# Designing a minibinder against a Parvibaculum sulfotransferase family protein

The target is a sulfotransferase family 2 domain-containing protein from Parvibaculum sp., and the starting design is a 63-residue helical minibinder. Every structure and binding outcome here is a computed prediction, with no measurement behind it.

Target sequence: MNFLAKKAGRFFRPSPQARALKRMPLEAINHNFHIIPKLGIVYAAIPKVGCSMIKAALFRFHGDDTPKTMKQIHNVAGQPWEHVTDHGLAAMLERIGRRELKAVAFVRNPYARVLSCYLNQFDTSGMKVIPEGFRARRKQLLGDPDRVPTFDEFLDAVGRQSTYEMNGHWRPQAEQLLWGDISYDFVGRLENFDEEIGRLSGIAGHDLEPYFQKESGTRFVSAGKRLGEFYTPDITEKVRRIYAADFEAFGYDTTLP

Starting design: MEEVRKFIDQNQGNPKKIKALIKKLLASGMSKKAIEYLVLEVIFDSDEDVMENFRKLKKELLD

Here is the predicted structure of the unmutated complex.
């Protein structure tokens, strides 16, 4: 075999960086992956899986307990930890692969997560107004900013996108975690959040519980309580198909909970 | 108005604080429809419990 055939790409494995960039653009990776040297971890954040609350706790761990807007919580430039663009994507992936940093994430039942996205960003049923955020999101995905889509219509529109094109709020969790390309030391289930924080604290070697004290009650309950209201057999099958990788990767039961 | 939006955004996970704010806005003469728009526009891209918390408050105070 000559070296030209090797250089034609047939015998070259894509680098870990090249594989990651085929799944998500660099800016999305930089936004989602939080490199936290003080804890020896990389936290991979997924929308609708408690990322705002976890980031707020990370601010408190870094000595910043000031109230924050969602923009302030998610703004890369304002976060007192490292990001992919500080040292490069390949460097982060190498540090994880060499186990110098432990990769950690939270995941959520795919039926509840995608319903949460619909209820929160598309469903103004019972409201007298349609704020601009809802209108813009509907226009982008569905083309009609003024009509409340059904959950079925929302899922059909989502299912027509490639996973690369999807907004992070409904992109499969397996894609956002670069599942298969990153080996995770911890994957917590949002449904068991308080227990999972204890497990995460063990992984990080720091008691993280004090930084998660909430003034309000439960934060992740409503979509899980409304599954029967929105899921028909046909809709259930659509979610199984669109999010098959999440059910497989994280071991969620494919029957509706 | 910007200060109110910031307060809602910073406290969206605390239904007691949001409830107290809605009561103050009503007392100041802001219409129920305007209050609904203001809160929804701010919490649009948040956690599901935030939206559900507001649906409960809307039913109690704005319907």
């Amino acid at each position: 075999m000559n070296f030209l055939a090797k250089k034609a790409g047939r015998f070259f494995r894509p680098s870990p960086q090249a594989r990651a960039l085929k799944r998500m653009p660099l800016e999305a990776i930089n936004h989602n992956f939080h490199i936290i040297p003080k804890l020896g971890i990389v936290y991979a954040a997924i929308p609708k899986v408690g990322c705002s609350m976890i980031k707020a706790a990370l601010f408190r761990f870094h000595g910043d307990d000031t109230p924050k807007t969602m923009k302030q919580i998610h703004n890369v430039a304002g976060q007192p930890w490292e990001h992919v663009t500080d040292h490069g994507l390949a460097a982060m992936l190498e540090r994880i692969g060499r186990r110098e940093l432990k990769a950690v994430a939270f995941v959520r039942n795919p039926y509840a997560r995608v319903l949460s996205c619909y209820l929160n960003q598309f469903d103004t049923s019972g409201m007298k107004v349609i704020p601009e955020g809802f209108r813009a999101r509907r226009k982008q995905l569905l083309g009609d900013p003024d009509r409340v889509p059904t959950f079925d219509e929302f899922l059909d529109a989502v299912g027509r996108q490639s996973t690369y094109e999807m907004n992070g709020h409904w992109r499969p969790q397996a894609e956002q975690l670069l599942w298969g390309d990153i080996s995770y030391d911890f994957v917590g289930r949002l449904e068991n959040f308080d227990e999972e924080i204890g497990r995460l604290s063990g992984i990080a070697g720091h008691d993280l519980e004090p930084y998660f004290q909430k003034e309000s009650g439960t934060r992740f309950v409503s979509a899980g309580k409304r599954l029967g209201e929105f899921y028909t057999p046909d809709i259930t099958e659509k979610v199984r198909r669109i999010y098959a990788a999440d059910f497989e990767a994280f071991g969620y039961d494919t029957t509706l909970p | 108005m910007e200060e109110v939006r910031k307060f809602i955004d910073q406290n969206q996970g605390n239904p007691k604080k949001i409830k107290a704010l809605i009561k103050k806005l009503l007392a100041s003469g802001m219409s129920k429809k305007a209050i609904e728009y203001l809160v929804l526009e701010v919490i649009f891209d948040s956690d599901e419990d935030v939206m559900e918390n507001f649906r409960k408050l809307k039913k109690e105070l704005l319907d």

The binder's helix 1 lies against target residues P67 to M70, while helix 3 follows the target loop from M127 to P131. The next binder loop sets F44 against target F134 and R137. Helix 4 then brings the acidic E48, D49 and E52 up to target R108 and the stretch from R219 to R226. All mutations are in the binder.

## Round 1: E36R, E52K

Together, E36R and E52K are predicted to destabilize the complex severely. In the starting design, E36 on helix 3 hydrogen-bonds to the backbone of target K128 and V129, and E52 on helix 4 forms a salt bridge with target R226. Reversing both charges plausibly spoils both sites, but the variant cannot be placed reliably, so its contacts are unknown.

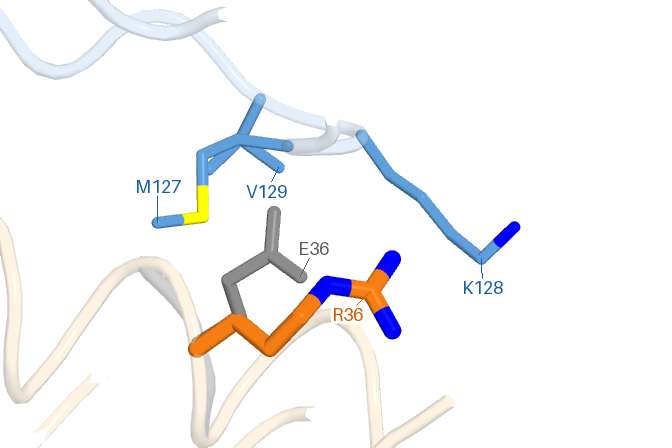
E36R, with the variant laid onto the earlier pose near target M127, K128 and V129, showing the old side chain in gray, the new one in orange and target residues in blue. Here and below, any dashes link polar atoms that lie close in one sampled model; a bond that most other predictions lack is treated as absent in the text.

## Round 2: E36K, Y37W

The prediction for E36K with Y37W is a far less stable complex. Y37, also on helix 3, normally rests on target V129 and P131. Tryptophan needs more room, and lysine cannot accept hydrogen bonds as E36 does. Either could matter, and again there is no trustworthy pose to inspect.

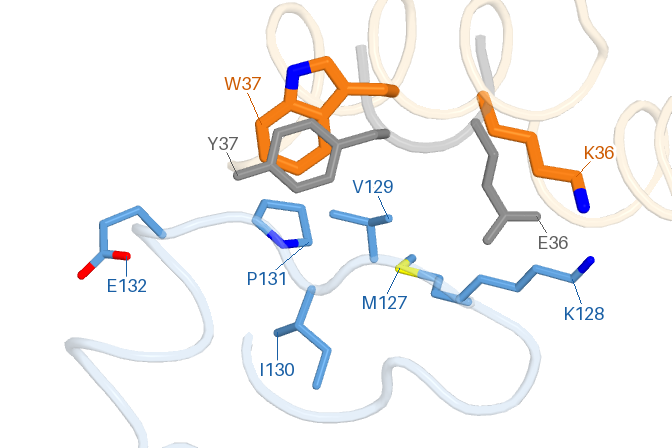
Y37W and E36K beside target residues M127 to E132.

## Round 3: D45E, F54Y

D45E and F54Y leave predicted stability about where it was. Loop residue D45 hydrogen-bonds to target Q121 and H169, whereas the longer glutamate only grazes H169. On helix 4, F54 has no consistent contact and tyrosine just brushes target M127. The D45 bonds may therefore be dispensable, though the starting design is kept.

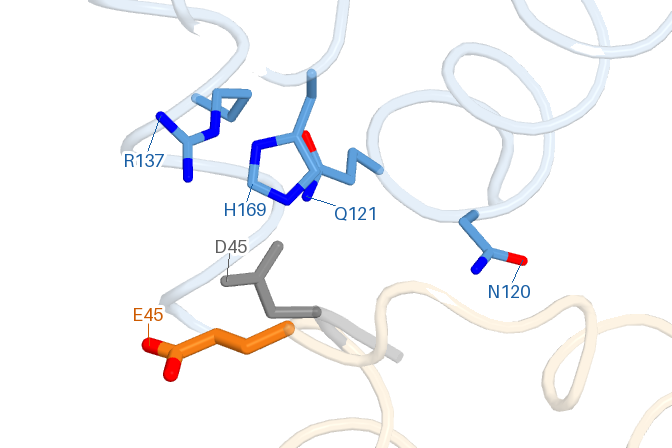
D45E with target N120, Q121, R137 and H169.

## Round 4: P15H, E36Q, S46T, D49A

Combining P15H, E36Q, S46T and D49A is predicted to destabilize the complex greatly. On helix 4, alanine gives up the hydrogen bonds from D49 to the backbone of target R219, F220 and S222. Q36 holds the backbone bond to target K128 but loses the one to V129, and the binder's E52 parts from target R226.

Loop residue T46 preserves its backbone bonds, and position 15 on helix 2 hardly meets the target either way. This suggests that the missing carboxylates are the main cost.

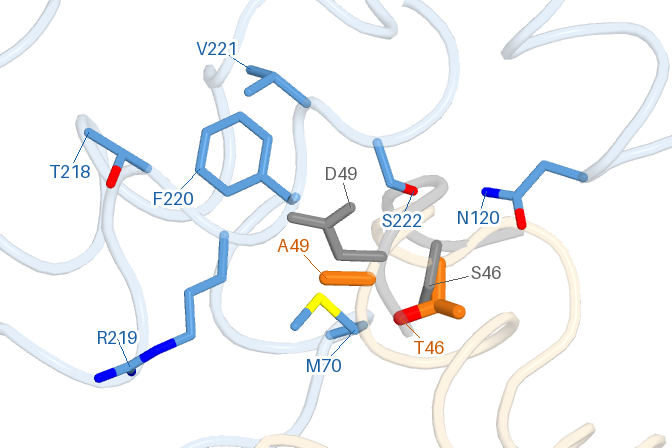
D49A and S46T with target M70, N120 and T218 to S222.

## Round 5: Q10R, S46N

With Q10R and S46N, the complex is predicted to be less stable. Q10 on helix 1 lies across target P67, K68 and T69, while arginine retains only T69. N46 keeps the backbone bonds to target K48 and N120 and adds contact with M70. The reduced helix 1 packing is a possible cause.

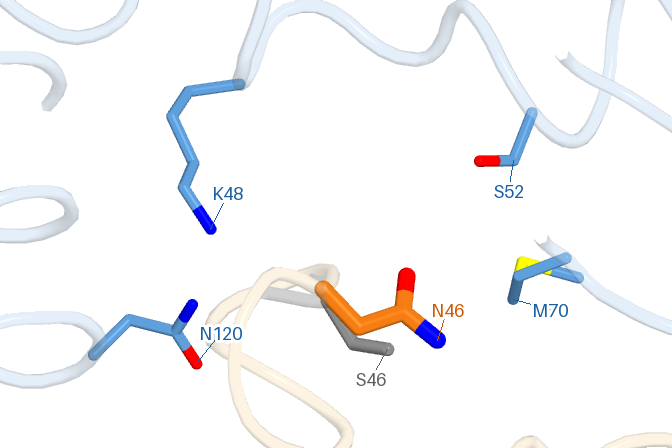
S46N with target K48, S52, M70 and N120.

## Round 6: Q10Y, R55D

A large predicted destabilization follows from Q10Y and R55D. Of its former target partners, position 10 now touches only P67. On helix 4, R55 hydrogen-bonds to the backbone of target L119 and D123 and lies against M127, but the short aspartate makes no lasting contact.

Removing the like-charge pairing with target R226 does not rescue the variant, nor do new bonds from the binder's D47. Arginine's reach and hydrogen-bond donors probably matter more.

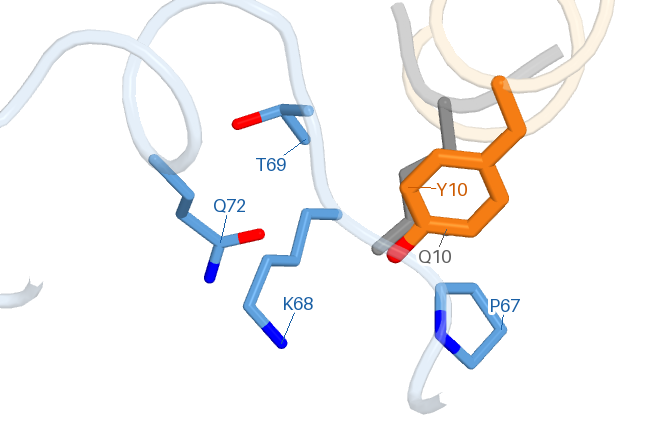
Q10Y with target P67, K68, T69 and Q72.

## Round 7: L40Y, M51Q

L40Y plus M51Q is predicted to destabilize the complex. On helix 4, M51 packs against target N120 and F134, and glutamine trades the aromatic contact for a backbone hydrogen bond to N120. On helix 3, Y40 still meets target M127 and P131, but the nearby E36 loses target V129 while gaining a salt bridge to K128. Lost nonpolar packing and crowding by tyrosine are both plausible explanations.

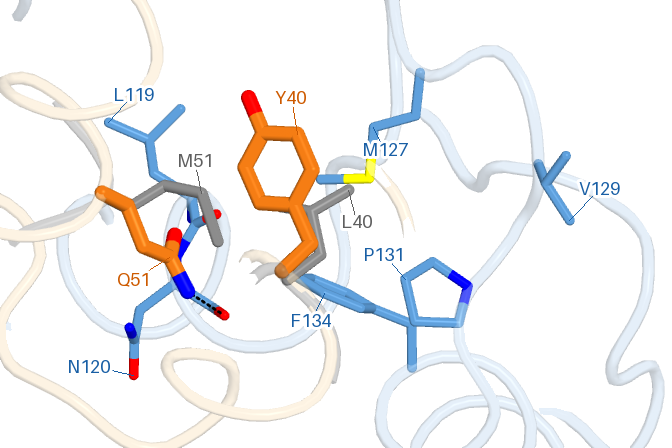
M51Q and L40Y with target L119, N120, M127, V129, P131 and F134.

## Round 8: E36I, L40Y

Paired on helix 3, E36I and L40Y are predicted to destabilize the complex sharply. Isoleucine's side chain cannot replace the glutamate's hydrogen bonds to the target loop, and tyrosine adds bulk one turn away. No dependable pose emerges, so this reading rests on chemistry alone.

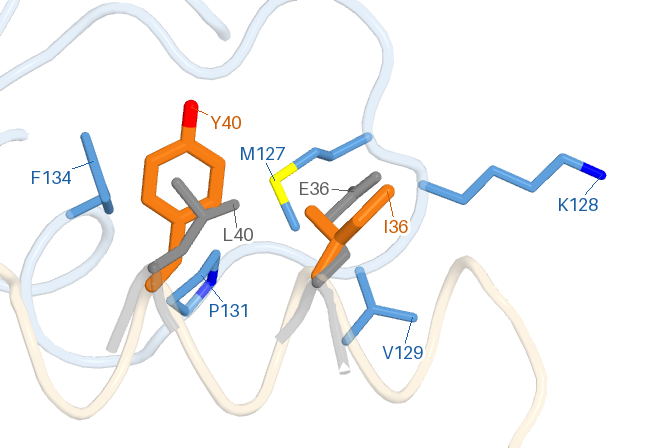
L40Y and E36I with target M127, K128, V129, P131 and F134.

## Round 9: Q10K, N14D, D45E, M51F

Predicted stability falls with Q10K, N14D, D45E and M51F. K10 keeps only target P67, and loop position 14 loses its faint contact with target E215 and S216. F51 retains target F134 but leaves N120. E45 swaps its hydrogen bonds for a salt bridge to target R137. Since D45E was tolerated in round 3, thinner packing at positions 10 and 51 seems the likelier cause.

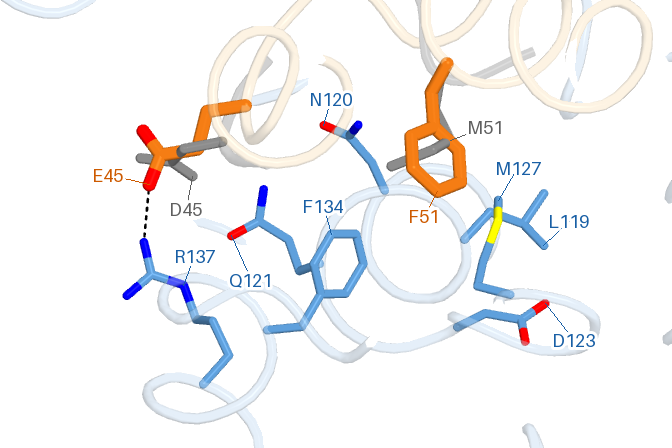
D45E and M51F with target L119, N120, Q121, D123, M127, F134 and R137.

## Round 10: G13N, K58H

G13N and K58H are predicted to stabilize the complex. Loop residue G13 scarcely reaches target S216, whereas asparagine packs against target R219, which also gains a salt bridge from the binder's D47. On helix 4, H58 stays on target M127 but loses lysine's bond to the G126 backbone.

Closer engagement of R219 may explain the gain, although neither mutation is tested alone. Both are carried forward in the best design so far.

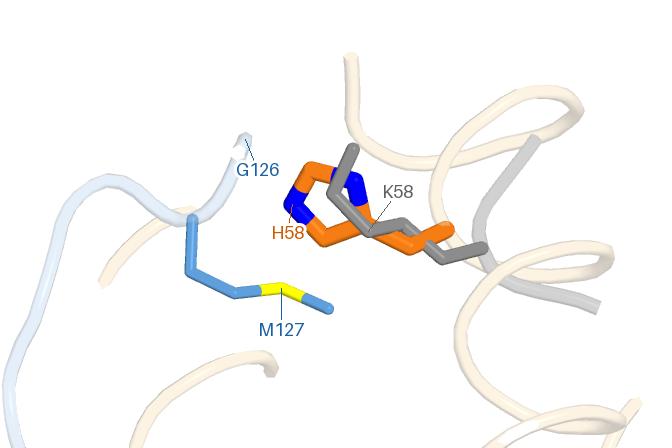
K58H with target G126 and M127.

## Round 11: Q10L, Q12K

Adding Q10L and Q12K makes no appreciable difference to predicted stability. In the best design so far, Q10 touches only target P67, and leucine extends this to K68 and T69. Loop position 12 stays on target M70. Meanwhile the binder's D47 loses its bonds to target S52 and R219, perhaps cancelling the added packing. Neither mutation is kept.

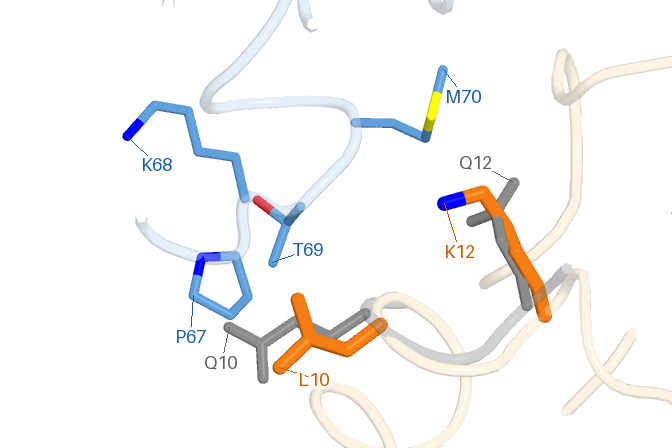
Q10L and Q12K with target P67, K68, T69 and M70.

## Round 12: Q12I, E36Q, D45L, E52A

The set Q12I, E36Q, D45L and E52A is predicted to leave the complex much less stable. I12 still touches target M70, but Q36 retains only its bond to the target K128 backbone. L45 cannot reproduce aspartate's hydrogen bonds, and A52 gives up the salt bridge to target R226. The binder's D47 also loses target S52 and R219. Removing so much acidic character probably accounts for the drop.

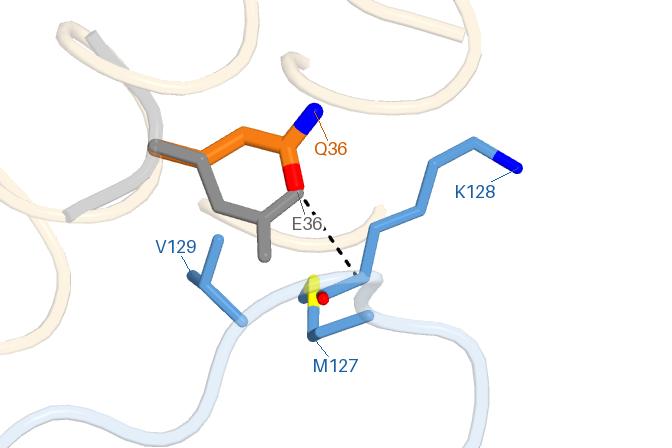
E36Q with target M127, K128 and V129.

## Round 13: D9Y, E48W

For D9Y with E48W, predicted stability is essentially unchanged. On helix 1, tyrosine replaces the D9 bond to the target M70 backbone with one to S52 and packs on M70 and I73. W48 abandons glutamate's bonds to target R108, S116 and A223 and lies against M53 and R219 instead. New packing may offset the lost polar contacts, but the pair is not retained.

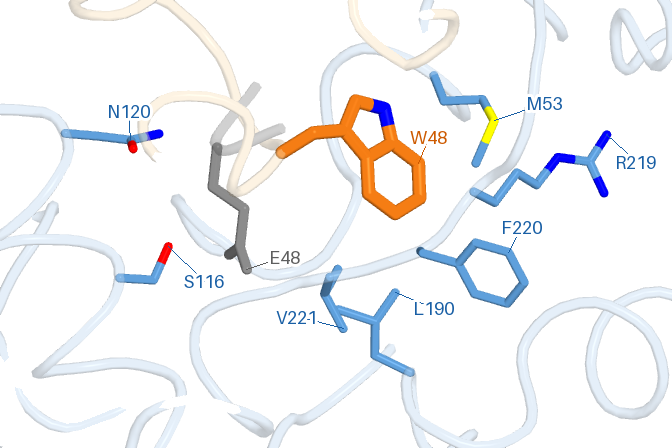
E48W with target M53, S116, N120, L190, R219, F220 and V221.

## Round 14: Q10L, K33D, S46A, E48D

Introducing Q10L, K33D, S46A and E48D is predicted to stabilize the complex. L10 again covers target P67 to T69. D33 on helix 3 keeps contact with target K128 and V129, now with a charge that complements the lysine. A46 retains the backbone bond to target K48 but not to N120.

D48 preserves glutamate's bonds to target R108, S116 and A223, and the backbones of both D48 and D49 now bond to that of target R219. The shorter side chain may draw helix 4 closer, though no single mutation can be credited. All four join the best design so far.

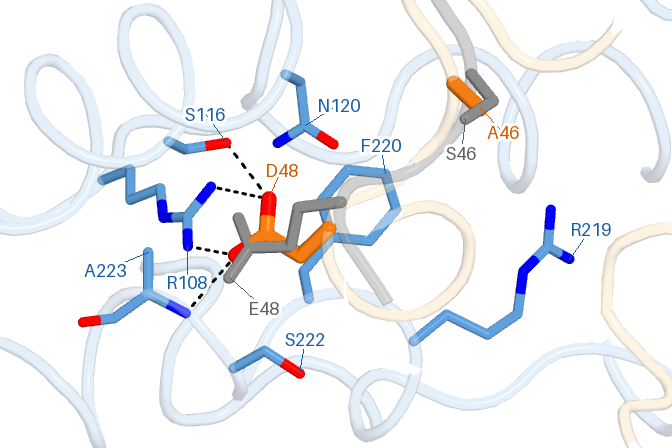
E48D and S46A with target R108, S116, N120, R219, F220, S222 and A223.

## Round 15: L10P, E36V, L40Y, D49H

L10P, E36V, L40Y and D49H bring a steep predicted loss of stability. The binder shifts, and P10, a poor helix former, leaves target P67 to T69. V36 loses the hydrogen bonds to the target loop, and H49 loses those to target R219 and S222. Y40 keeps leucine's partners. Disruption at several separate anchors probably explains the movement.

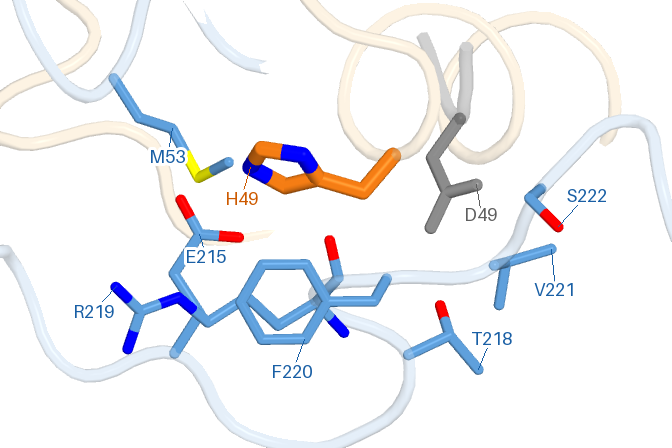
D49H with target M53, E215 and T218 to S222.

## Round 16: E41Y, M51E

The complex is predicted to be strongly destabilized by E41Y and M51E. Position 41 on helix 3 only skims target P131 before and after. E51 leaves target F134 for L119 and N120, and the binder's D9 loses its bond to target M70. Placing a charge where methionine packed against an aromatic ring is a likely cost.

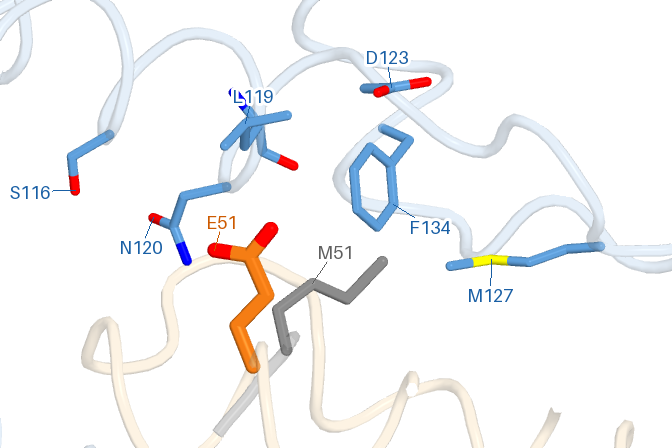
M51E with target S116, L119, N120, D123, M127 and F134.

## Round 17: L10K, E52K

Substituting L10K and E52K is predicted to destabilize the complex heavily. K10 keeps target P67 and T69 but loses K68. K52 breaks the salt bridge to target R226 and may repel it. The binder's D47, D49 and R55 also lose bonds, which suggests that the whole helix 4 region loosens.

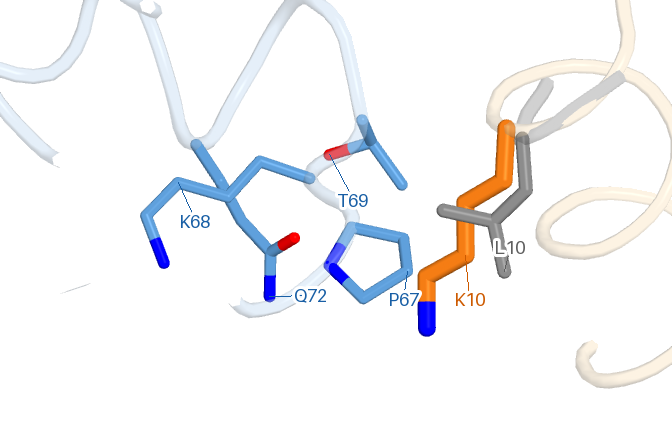
L10K with target P67, K68, T69 and Q72.

## The final design

The best design overall comes from round 14 and carries Q10L, G13N, K33D, S46A, E48D and K58H. Its interface is modelled with confidence, and the complex is predicted to be far more stable than the starting one.

Final design: MEEVRKFIDLNQNNPKKIKALIKKLLASGMSKDAIEYLVLEVIFDADDDVMENFRKLHKELLD

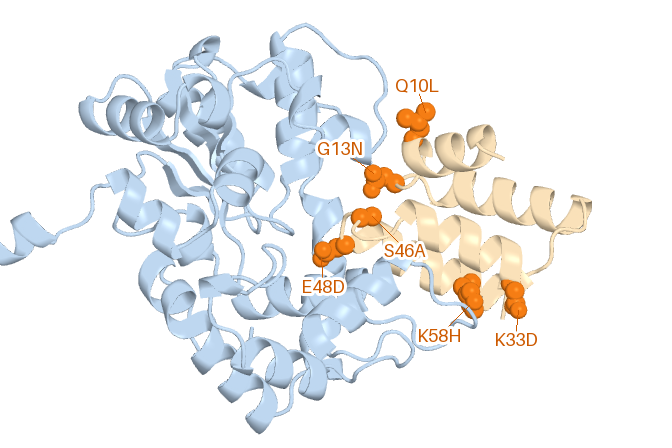
The whole final complex, with the target in pale blue, the binder in pale orange and side chains that differ from the start as orange spheres.

## What this target wants from a binder

The predictions favor acidic side chains facing the target's basic residues and exposed backbone. The binder's E36 bonds to the backbone of target K128 and V129, D49 to target R219 and S222, and E52 to target R226. Every variant replacing one of these is predicted to be far less stable, though always alongside other mutations. D47 and D48 extend this network to target R219 and R108, while R55 supplies a long hydrogen-bond donor for the backbone of target L119 and D123.

For packing, the models favor L10 against target P67 to T69, L40 against M127 and P131, and M51 against F134. The binder's aromatic Y37 and F44 also remain in the interface, though their individual worth is untested. Position 45 appears to accept either acid, and position 48 can take tryptophan when paired with D9Y.

The predictions argue against neutralizing or reversing the charge at 36, 49 or 52, placing an acid at 55, enlarging L40 to tyrosine, or making position 51 polar.